# Design review: a minibinder against an alphaproteobacterial cupin domain

The starting design is a 65-residue minibinder, modelled against a cupin domain-containing protein from Alphaproteobacteria.

Target sequence: MKKISVPDRLSGIDPTGPDILGQFAVSGSAMVGLVHIPAGSTDHFWERHGDGDEILYVLEGRACFTALSEDGSPTVKDAAPGDLLILARNEAHQAHIQKDLRLIFITPQEGNEAWTDDPSVTPRH

Starting binder sequence: QFLPSLIFLQVLRRKIKPESIKEGKKAARVIFRYQGARYRVIISKKSPLFKEFKEKFGKYFKYEQ

Here is the predicted structure of the unmutated complex.
């Protein structure tokens, strides 16, 4: 999981060329949308996207995102307005929503999976 | 994003009908469709969400095997 402060990146940008924030790969189509996530609403779930990467751009609120590498090692990022997150294909992630979150998402159309936070039902790679 | 999780909560509120519900030993596997995409949610039988979901949709459960 990668987190980028867009305001911080813009503060150093100049007209010599674009600032490439990352790569986005998807098998098939992706959805671009808006979502409002109530505080505390997602604490029961983990998610992954089997068909590609996901981009989230935080418009409002506060959340703590946890993503797991293939070996189960966690990465934790605090997300606030102006933060862009890149979640890799099949990267399992959870969010604790601290303040109602409003974001733009770019998500694979298909292959989207969630499970309850219980080791006995956690999907395998 | 949290579309599978948020849409599942709309299923609990009966705003979206599940496409299939299959019950295994430890969990239910729920498939639903929203705006042309299919989503899969796996709900542990230990989760409080499972009890509410089974109360509301119990007659739609199919057992695996």
């Amino acid at each position: 999981m990668k987190k980028i402060s867009v305001p911080d990146r813009l503060s150093g940008i100049d007209p010599t060329g674009p600032d490439i924030l990352g790569q986005f790969a998807v098998s098939g189509s992706a959805m671009v949308g808006l979502v409002h996530i109530p505080a505390g609403s997602t604490d029961h779930f983990w998610e992954r996207h089997g068909d590609g990467d996901e981009i989230l751009y935080v418009l409002e609120g506060r959340a703590c995102f946890t993503a797991l590498s293939e070996d189960g090692s966690p990465t934790v990022k605090d997300a606030a307005p102006g933060d862009l997150l890149i979640l890799a294909r099949n990267e399992a992630h959870q969010a604790h929503i601290q303040k109602d979150l409003r974001l733009i998402f770019i998500t694979p159309q298909e292959g989207n999976e969630a499970w309850t936070d219980d080791p006995s039902v956690t999907p395998r790679h | 994003q949290f579309l599978p999780s948020l849409i599942f909560l709309q299923v609990l509120r009966r705003k979206i009908k599940p496409e299939s519900i299959k019950e295994g030993k430890k969990a239910a596997r729920v498939i639903f469709r929203y705006q042309g995409a299919r989503y899969r949610v796996i709900i542990s039988k230990k989760s409080p969400l499972f009890k509410e979901f089974k109360e509301k949709f119990g007659k739609y459960f199919k057992y695996e095997q």

The binder sits on the target in two main ways. Its N-terminus and first helix reach into a partly hydrophobic site that includes target Ile37, Phe45, Glu47, Glu54 and Phe105. Its third strand runs alongside target Gln109 to Thr116, with binder Arg40 and Ile42 pairing backbone to backbone with target Asn112, Ala114 and Thr116. All structures and effects described here are computed predictions assessed at the interface, and none has been measured.

## Ala37 to Ser

Replacing binder Ala37 with Ser leaves the modelled interaction about the same. Ala37, in the third strand, rests against target Gln109, and the new hydroxyl hydrogen-bonds to that residue's backbone. The bond may only repay the cost of taking the hydroxyl out of water. The starting design remains the best design so far.

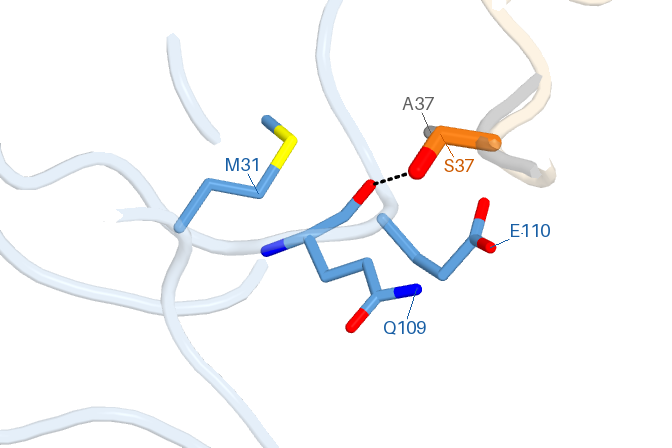
Binder Ala37 to Ser beside target Met31, Gln109 and Glu110, with the old side chain gray, the new one orange and target residues blue. Only one of the repeated predictions is pictured each time, with dashes for its possible hydrogen bonds; some don't hold up in repeat predictions, and the text doesn't count them.

## Leu9 to Arg

With Arg in place of binder Leu9, the modelled interaction is essentially unchanged. Leu9, in the first helix, only grazes target Ser41, whereas Arg lies against it and hydrogen-bonds to its backbone. Binder Phe8 and Leu49 meanwhile lose contact with target Phe45 and His44 respectively, which may cancel the gain. Leu9 stays.

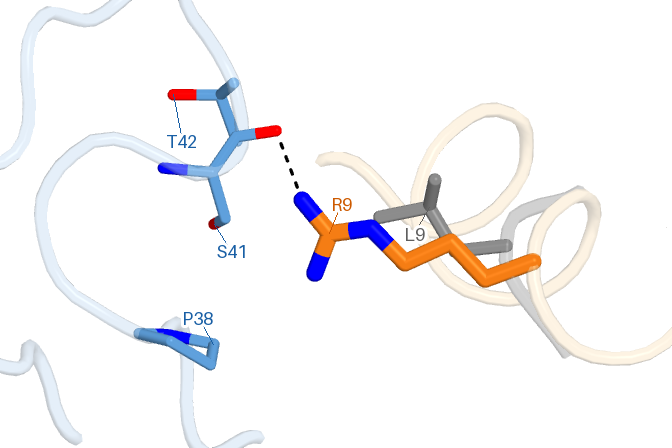
Binder Leu9 to Arg near target Pro38, Ser41 and Thr42.

## Ile42 to Thr

Changing binder Ile42 to Thr makes no real difference to the modelled interaction. Thr keeps the backbone pairing with target Ala114 and Thr116 and still sits against Trp115 and Val121, although binder Ala27 loses touch with Val121. Both side chains are beta-branched and suit a strand, which probably explains the tolerance. Ile42 is retained.

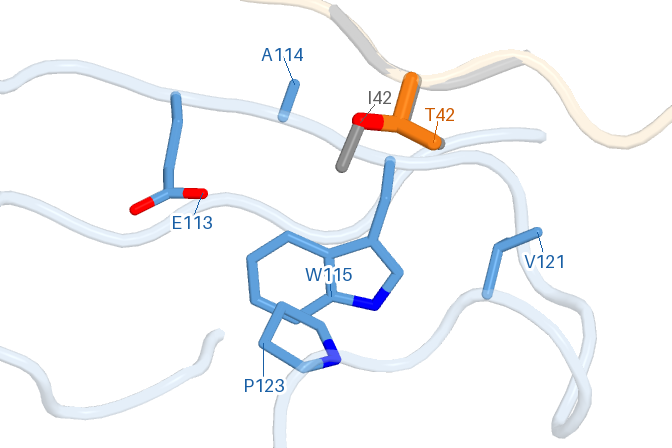
Binder Ile42 to Thr with target Ala114, Trp115 and Val121.

## Gln1 to Gly

Replacing binder Gln1 with Gly makes the modelled interaction stronger. Gln1 lies against target Glu54, Leu56, Phe105 and Thr107, with a backbone hydrogen bond to Glu54. Gly gives up the packing, but its backbone now bonds to target His49 and His93 as well as Glu54, and binder Phe2 gains contact with target Ile97 and Leu101. Removing the side chain seems to let the chain end settle among these polar groups. This mutant becomes the best design so far.

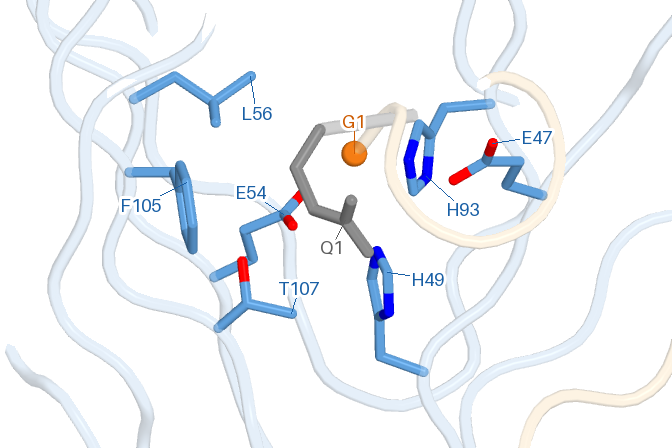
Binder Gln1 to Gly among target His49, Glu54, Leu56, His93 and Phe105.

## Phe2 to Glu

The modelled interaction holds level when binder Phe2 becomes Glu. Phe2 occupies a largely hydrophobic pocket that includes target Ile37, Phe65, Ile97, Leu101 and Leu103. Glu reaches less of it and brings a negative charge close to target Glu47, while binder Gly1 loses its bond to target His93. The backbone hydrogen bond from position 2 to Glu47 survives. That such a mismatch costs so little suggests the ring contributes less than its contacts imply. The replacement is not adopted.

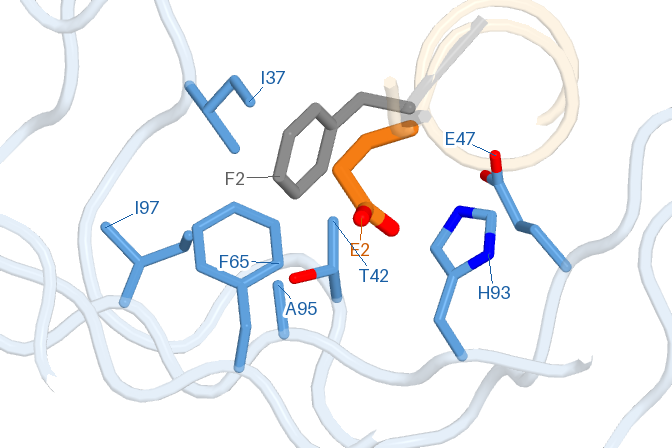
Binder Phe2 to Glu near target Ile37, Glu47, Phe65 and Ile97.

## Pro4 to Ala

Ala in place of binder Pro4 neither strengthens nor weakens the modelled interaction appreciably. The proline ring, early in the first helix, lies against target Glu47 and Asn112 to Ala114. Ala loses that packing but has the backbone NH that proline lacks, and the backbones of binder residues 3 and 4 now hydrogen-bond to Glu47. Binder Phe2 also exchanges some pocket contacts for others. These trades appear to balance, and Pro4 stays.

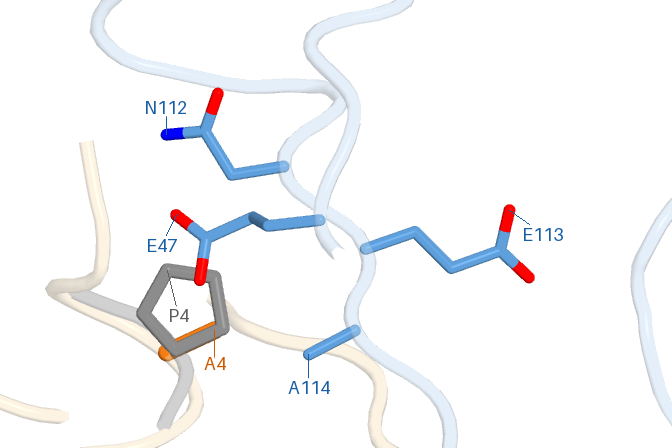
Binder Pro4 to Ala beside target Glu47, Asn112, Glu113 and Ala114.

## Gly1 to Arg and Ser44 to Pro

Replacing binder Gly1 with Arg and Ser44 with Pro makes the modelled interaction far weaker. The mutant cannot be placed reliably on the target, so its contacts are unknown. Arg may crowd the site where the Gly1 backbone bonds to target His49, Glu54 and His93. Pro removes both the backbone NH and the hydroxyl of Ser44, which hydrogen-bonds to target Thr116 and Asp118. Either replacement could be responsible, and both are dropped.

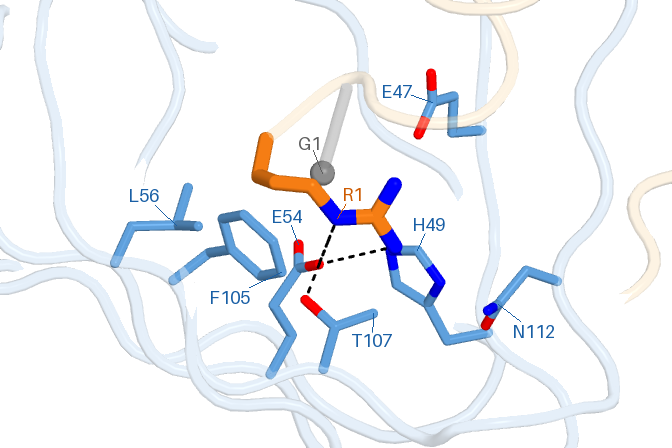
Binder Gly1 to Arg with target Glu47, His49, Glu54 and Phe105.

## Tyr39 to Trp

The modelled interaction gets weaker when binder Tyr39 becomes Trp. Tyr39, in the third strand, rests on target Asn112, and Trp keeps that contact while also reaching Met31. At the N-terminus, however, binder Gly1 loses its bond to target His93, and binder Phe2 shifts from target Ile97 and Leu101 toward His93 and Gln94. The larger ring may disturb how the binder sits, though similar shifts occur in mutants that do no harm. Tyr39 is kept.

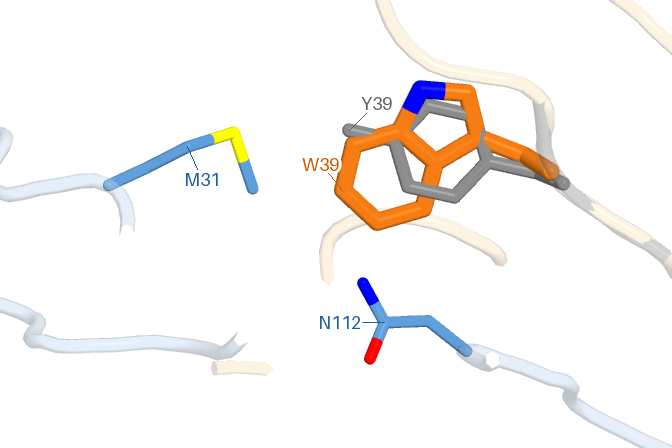
Binder Tyr39 to Trp next to target Met31 and Asn112.

## Phe2 to Gly and Ala37 to Ser

Together, binder Phe2 to Gly and Ala37 to Ser give a stronger modelled interaction. Gly2 leaves the hydrophobic pocket empty and only brushes target Glu47, and binder Gly1 loses its bond to target His93. Ser37 hydrogen-bonds to both the backbone and side chain of target Gln109, which Ala37 hardly reaches in the preceding design.

A more flexible N-terminus might let the strand sit better. Ser37 alone was neutral, but in a design that still had Gln1, so the gain cannot be assigned to either replacement. Both are carried forward in the new best design so far.

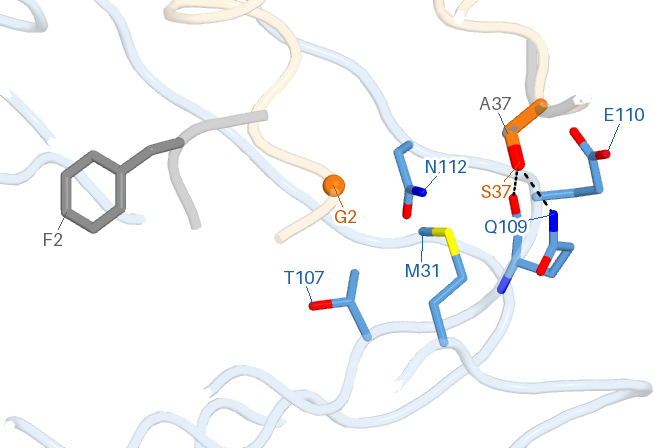
Binder Phe2 to Gly and Ala37 to Ser, with the old binder laid onto the new pose, near target Met31, Thr107, Gln109 and Glu110.

## Lys26 to Arg

Swapping binder Lys26 for Arg has no clear effect on the modelled interaction. This loop lysine skims target Ser120 and Val121, and Arg makes no consistent target contact, although binder Val41 now touches target Ala114. Little seems to be at stake in a charge-preserving change at the rim, and Lys26 remains.

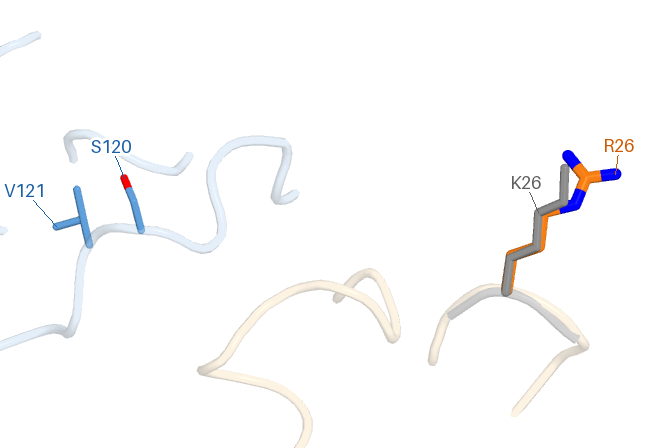
Binder Lys26 to Arg near target Ser120 and Val121.

## Leu6 to Arg

Replacing binder Leu6 with Arg weakens the modelled interaction. In the best design so far, this first-helix leucine sits against target Thr42. Arg lies against target Pro38 instead and forms no salt bridge or hydrogen bond with the target. A compact nonpolar side chain probably suits this spot better than an unpartnered charge, so Leu6 stays.

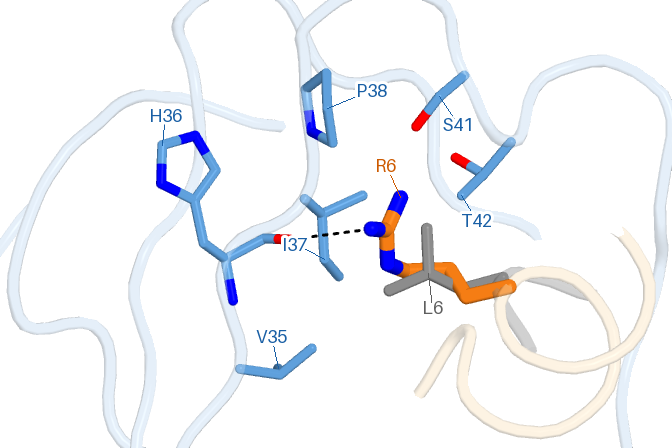
Binder Leu6 to Arg among target Ile37, Pro38, Ser41 and Thr42.

## Phe53 to Leu

With binder Phe53 replaced by Leu, the modelled interaction gets stronger. Neither side chain, in the second helix, makes a consistent contact with the target. Elsewhere, binder Val41 gains contact with target Ala114 and binder Ile43 with target Phe45, while binder Ser47 leaves target Thr116. The effect is presumably indirect, perhaps through repacking of the binder behind its third strand. This mutant is now the best design so far.

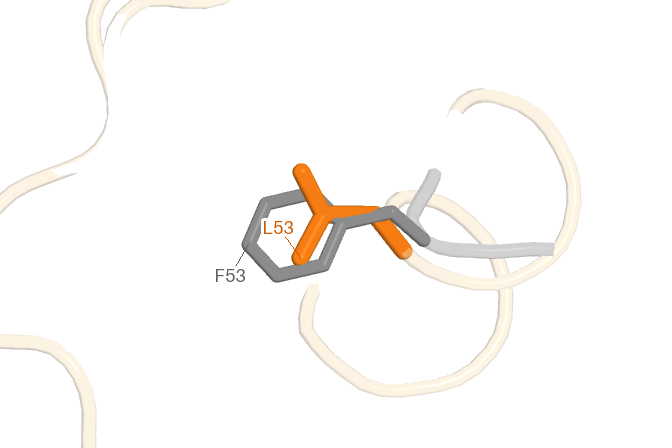
Binder Phe53 to Leu, with no target residue close enough to be drawn.

## Tyr39 to Ser and Ile42 to Leu

The mutant combining binder Tyr39 to Ser with Ile42 to Leu has a weaker modelled interaction. Ser39 scarcely reaches target Asn112, where the tyrosine rests. Leu42 keeps the strand pairing and the contact with target Trp115, and adds Val121 and Thr122. Binder Arg33 gains a salt bridge to target Glu110, but binder Leu3 loses target Val35 and Thr107, and binder Ser5 loses target Thr42. The first helix appears to shift, though the replacements cannot be separated as causes. Neither is kept.

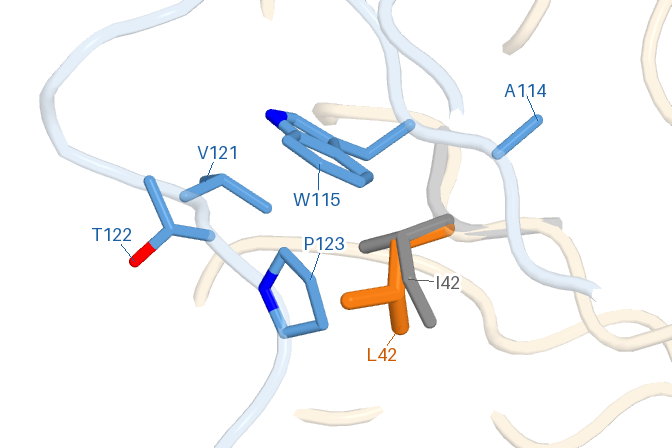
Binder Ile42 to Leu with target Trp115, Val121 and Thr122.

## Ile43 to Val

Shortening binder Ile43 to Val leaves the modelled interaction much as it is. Val still touches target Thr116 but no longer reaches Phe45. Binder Ile42 and Ser47 regain contact with target Val121 and Thr116 respectively, which may compensate. Ile43 is retained.

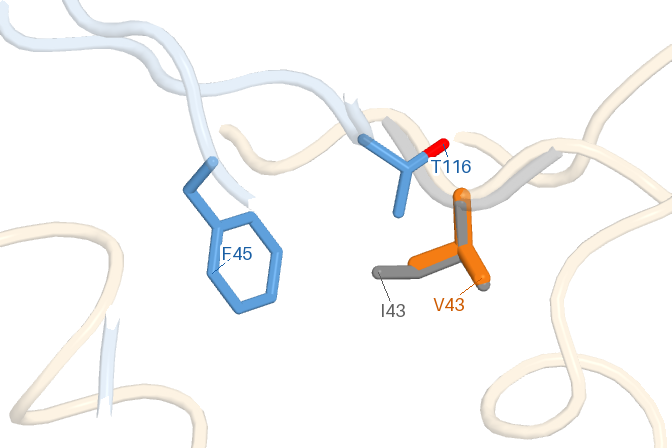
Binder Ile43 to Val beside target Phe45 and Thr116.

## Tyr39 to Thr

Replacing binder Tyr39 with Thr makes the modelled interaction much weaker. Thr still touches target Asn112, and the salt bridge from binder Arg33 to target Glu110 appears again. In the first helix, however, binder Leu3 loses target Thr107, and binder Ser5 and Leu6 lose target Thr42. Since Trp also does worse, as does the mutant containing Ser, the size and shape of tyrosine may help seat the strand and helix together. Tyr39 stays.

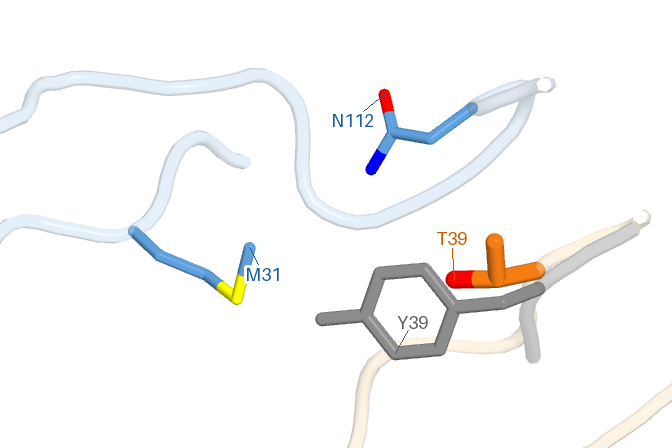
Binder Tyr39 to Thr next to target Met31 and Asn112.

## Ser5 to Pro

The modelled interaction barely moves when binder Ser5 becomes Pro. Ser5 hydrogen-bonds to target Glu47 through its backbone and hydroxyl. Pro can do neither, but keeps the packing against target Thr42 and Phe45. Binder Leu3 and Pro4 also lose touch with target Thr107 and Glu47 respectively. The contacts do not explain why these losses cost so little, and the replacement is not adopted.

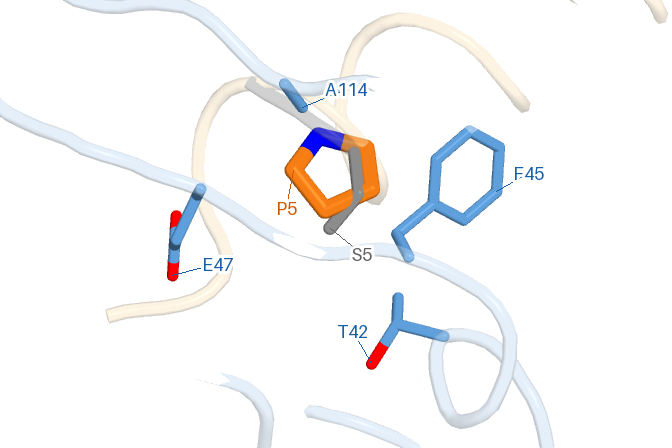
Binder Ser5 to Pro near target Thr42, Phe45 and Glu47.

## The final design

The best design overall carries Gln1 to Gly, Phe2 to Gly, Ala37 to Ser and Phe53 to Leu. Its modelled interaction is far stronger than that of the starting design, and its interface is predicted with confidence.

Final binder sequence: GGLPSLIFLQVLRRKIKPESIKEGKKAARVIFRYQGSRYRVIISKKSPLFKELKEKFGKYFKYEQ

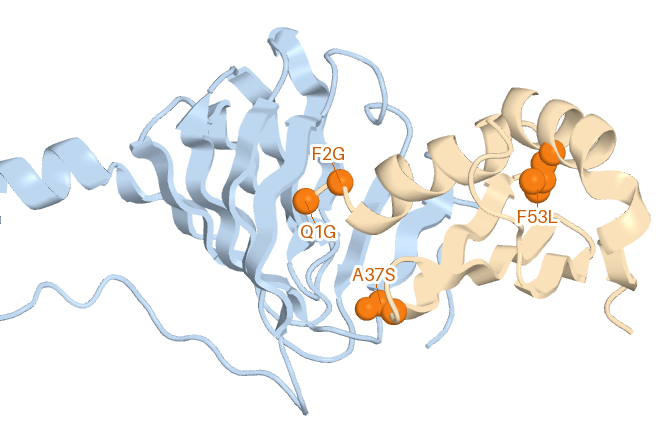
The final complex, with the target pale blue, the binder pale orange and the side chains that differ from the start shown as orange spheres.

## What this target wants

The predictions favor a binder strand paired with target Asn112, Ala114 and Thr116 through the backbones of binder positions 40 and 42. Tyrosine is preferred at binder position 39, while position 42 accepts Ile or Thr and position 43 accepts Ile or Val. Flanking serines at binder positions 37 and 44 hydrogen-bond to target Gln109 and Asp118, and binder Arg40 forms a salt bridge with target Glu113, though it was never varied.

At the N-terminus, the models favor glycines whose backbones reach target Glu54 and Glu47, and the pocket first occupied by binder Phe2 need not be filled. Nonpolar side chains supply much of the packing, with binder Leu3 on target Val35 and Phe105, binder Leu6 on target Thr42, and binder Phe8 and Leu49 on target Phe45. Away from the interface, Leu is favored over Phe at binder position 53.

The predictions argue against Arg at binder position 6, Trp or Thr at 39, Ser39 combined with Leu42, and Arg1 combined with Pro44. Extra contacts at the rim do not by themselves improve the modelled interaction, so each replacement is best judged by how the strand and first helix sit together.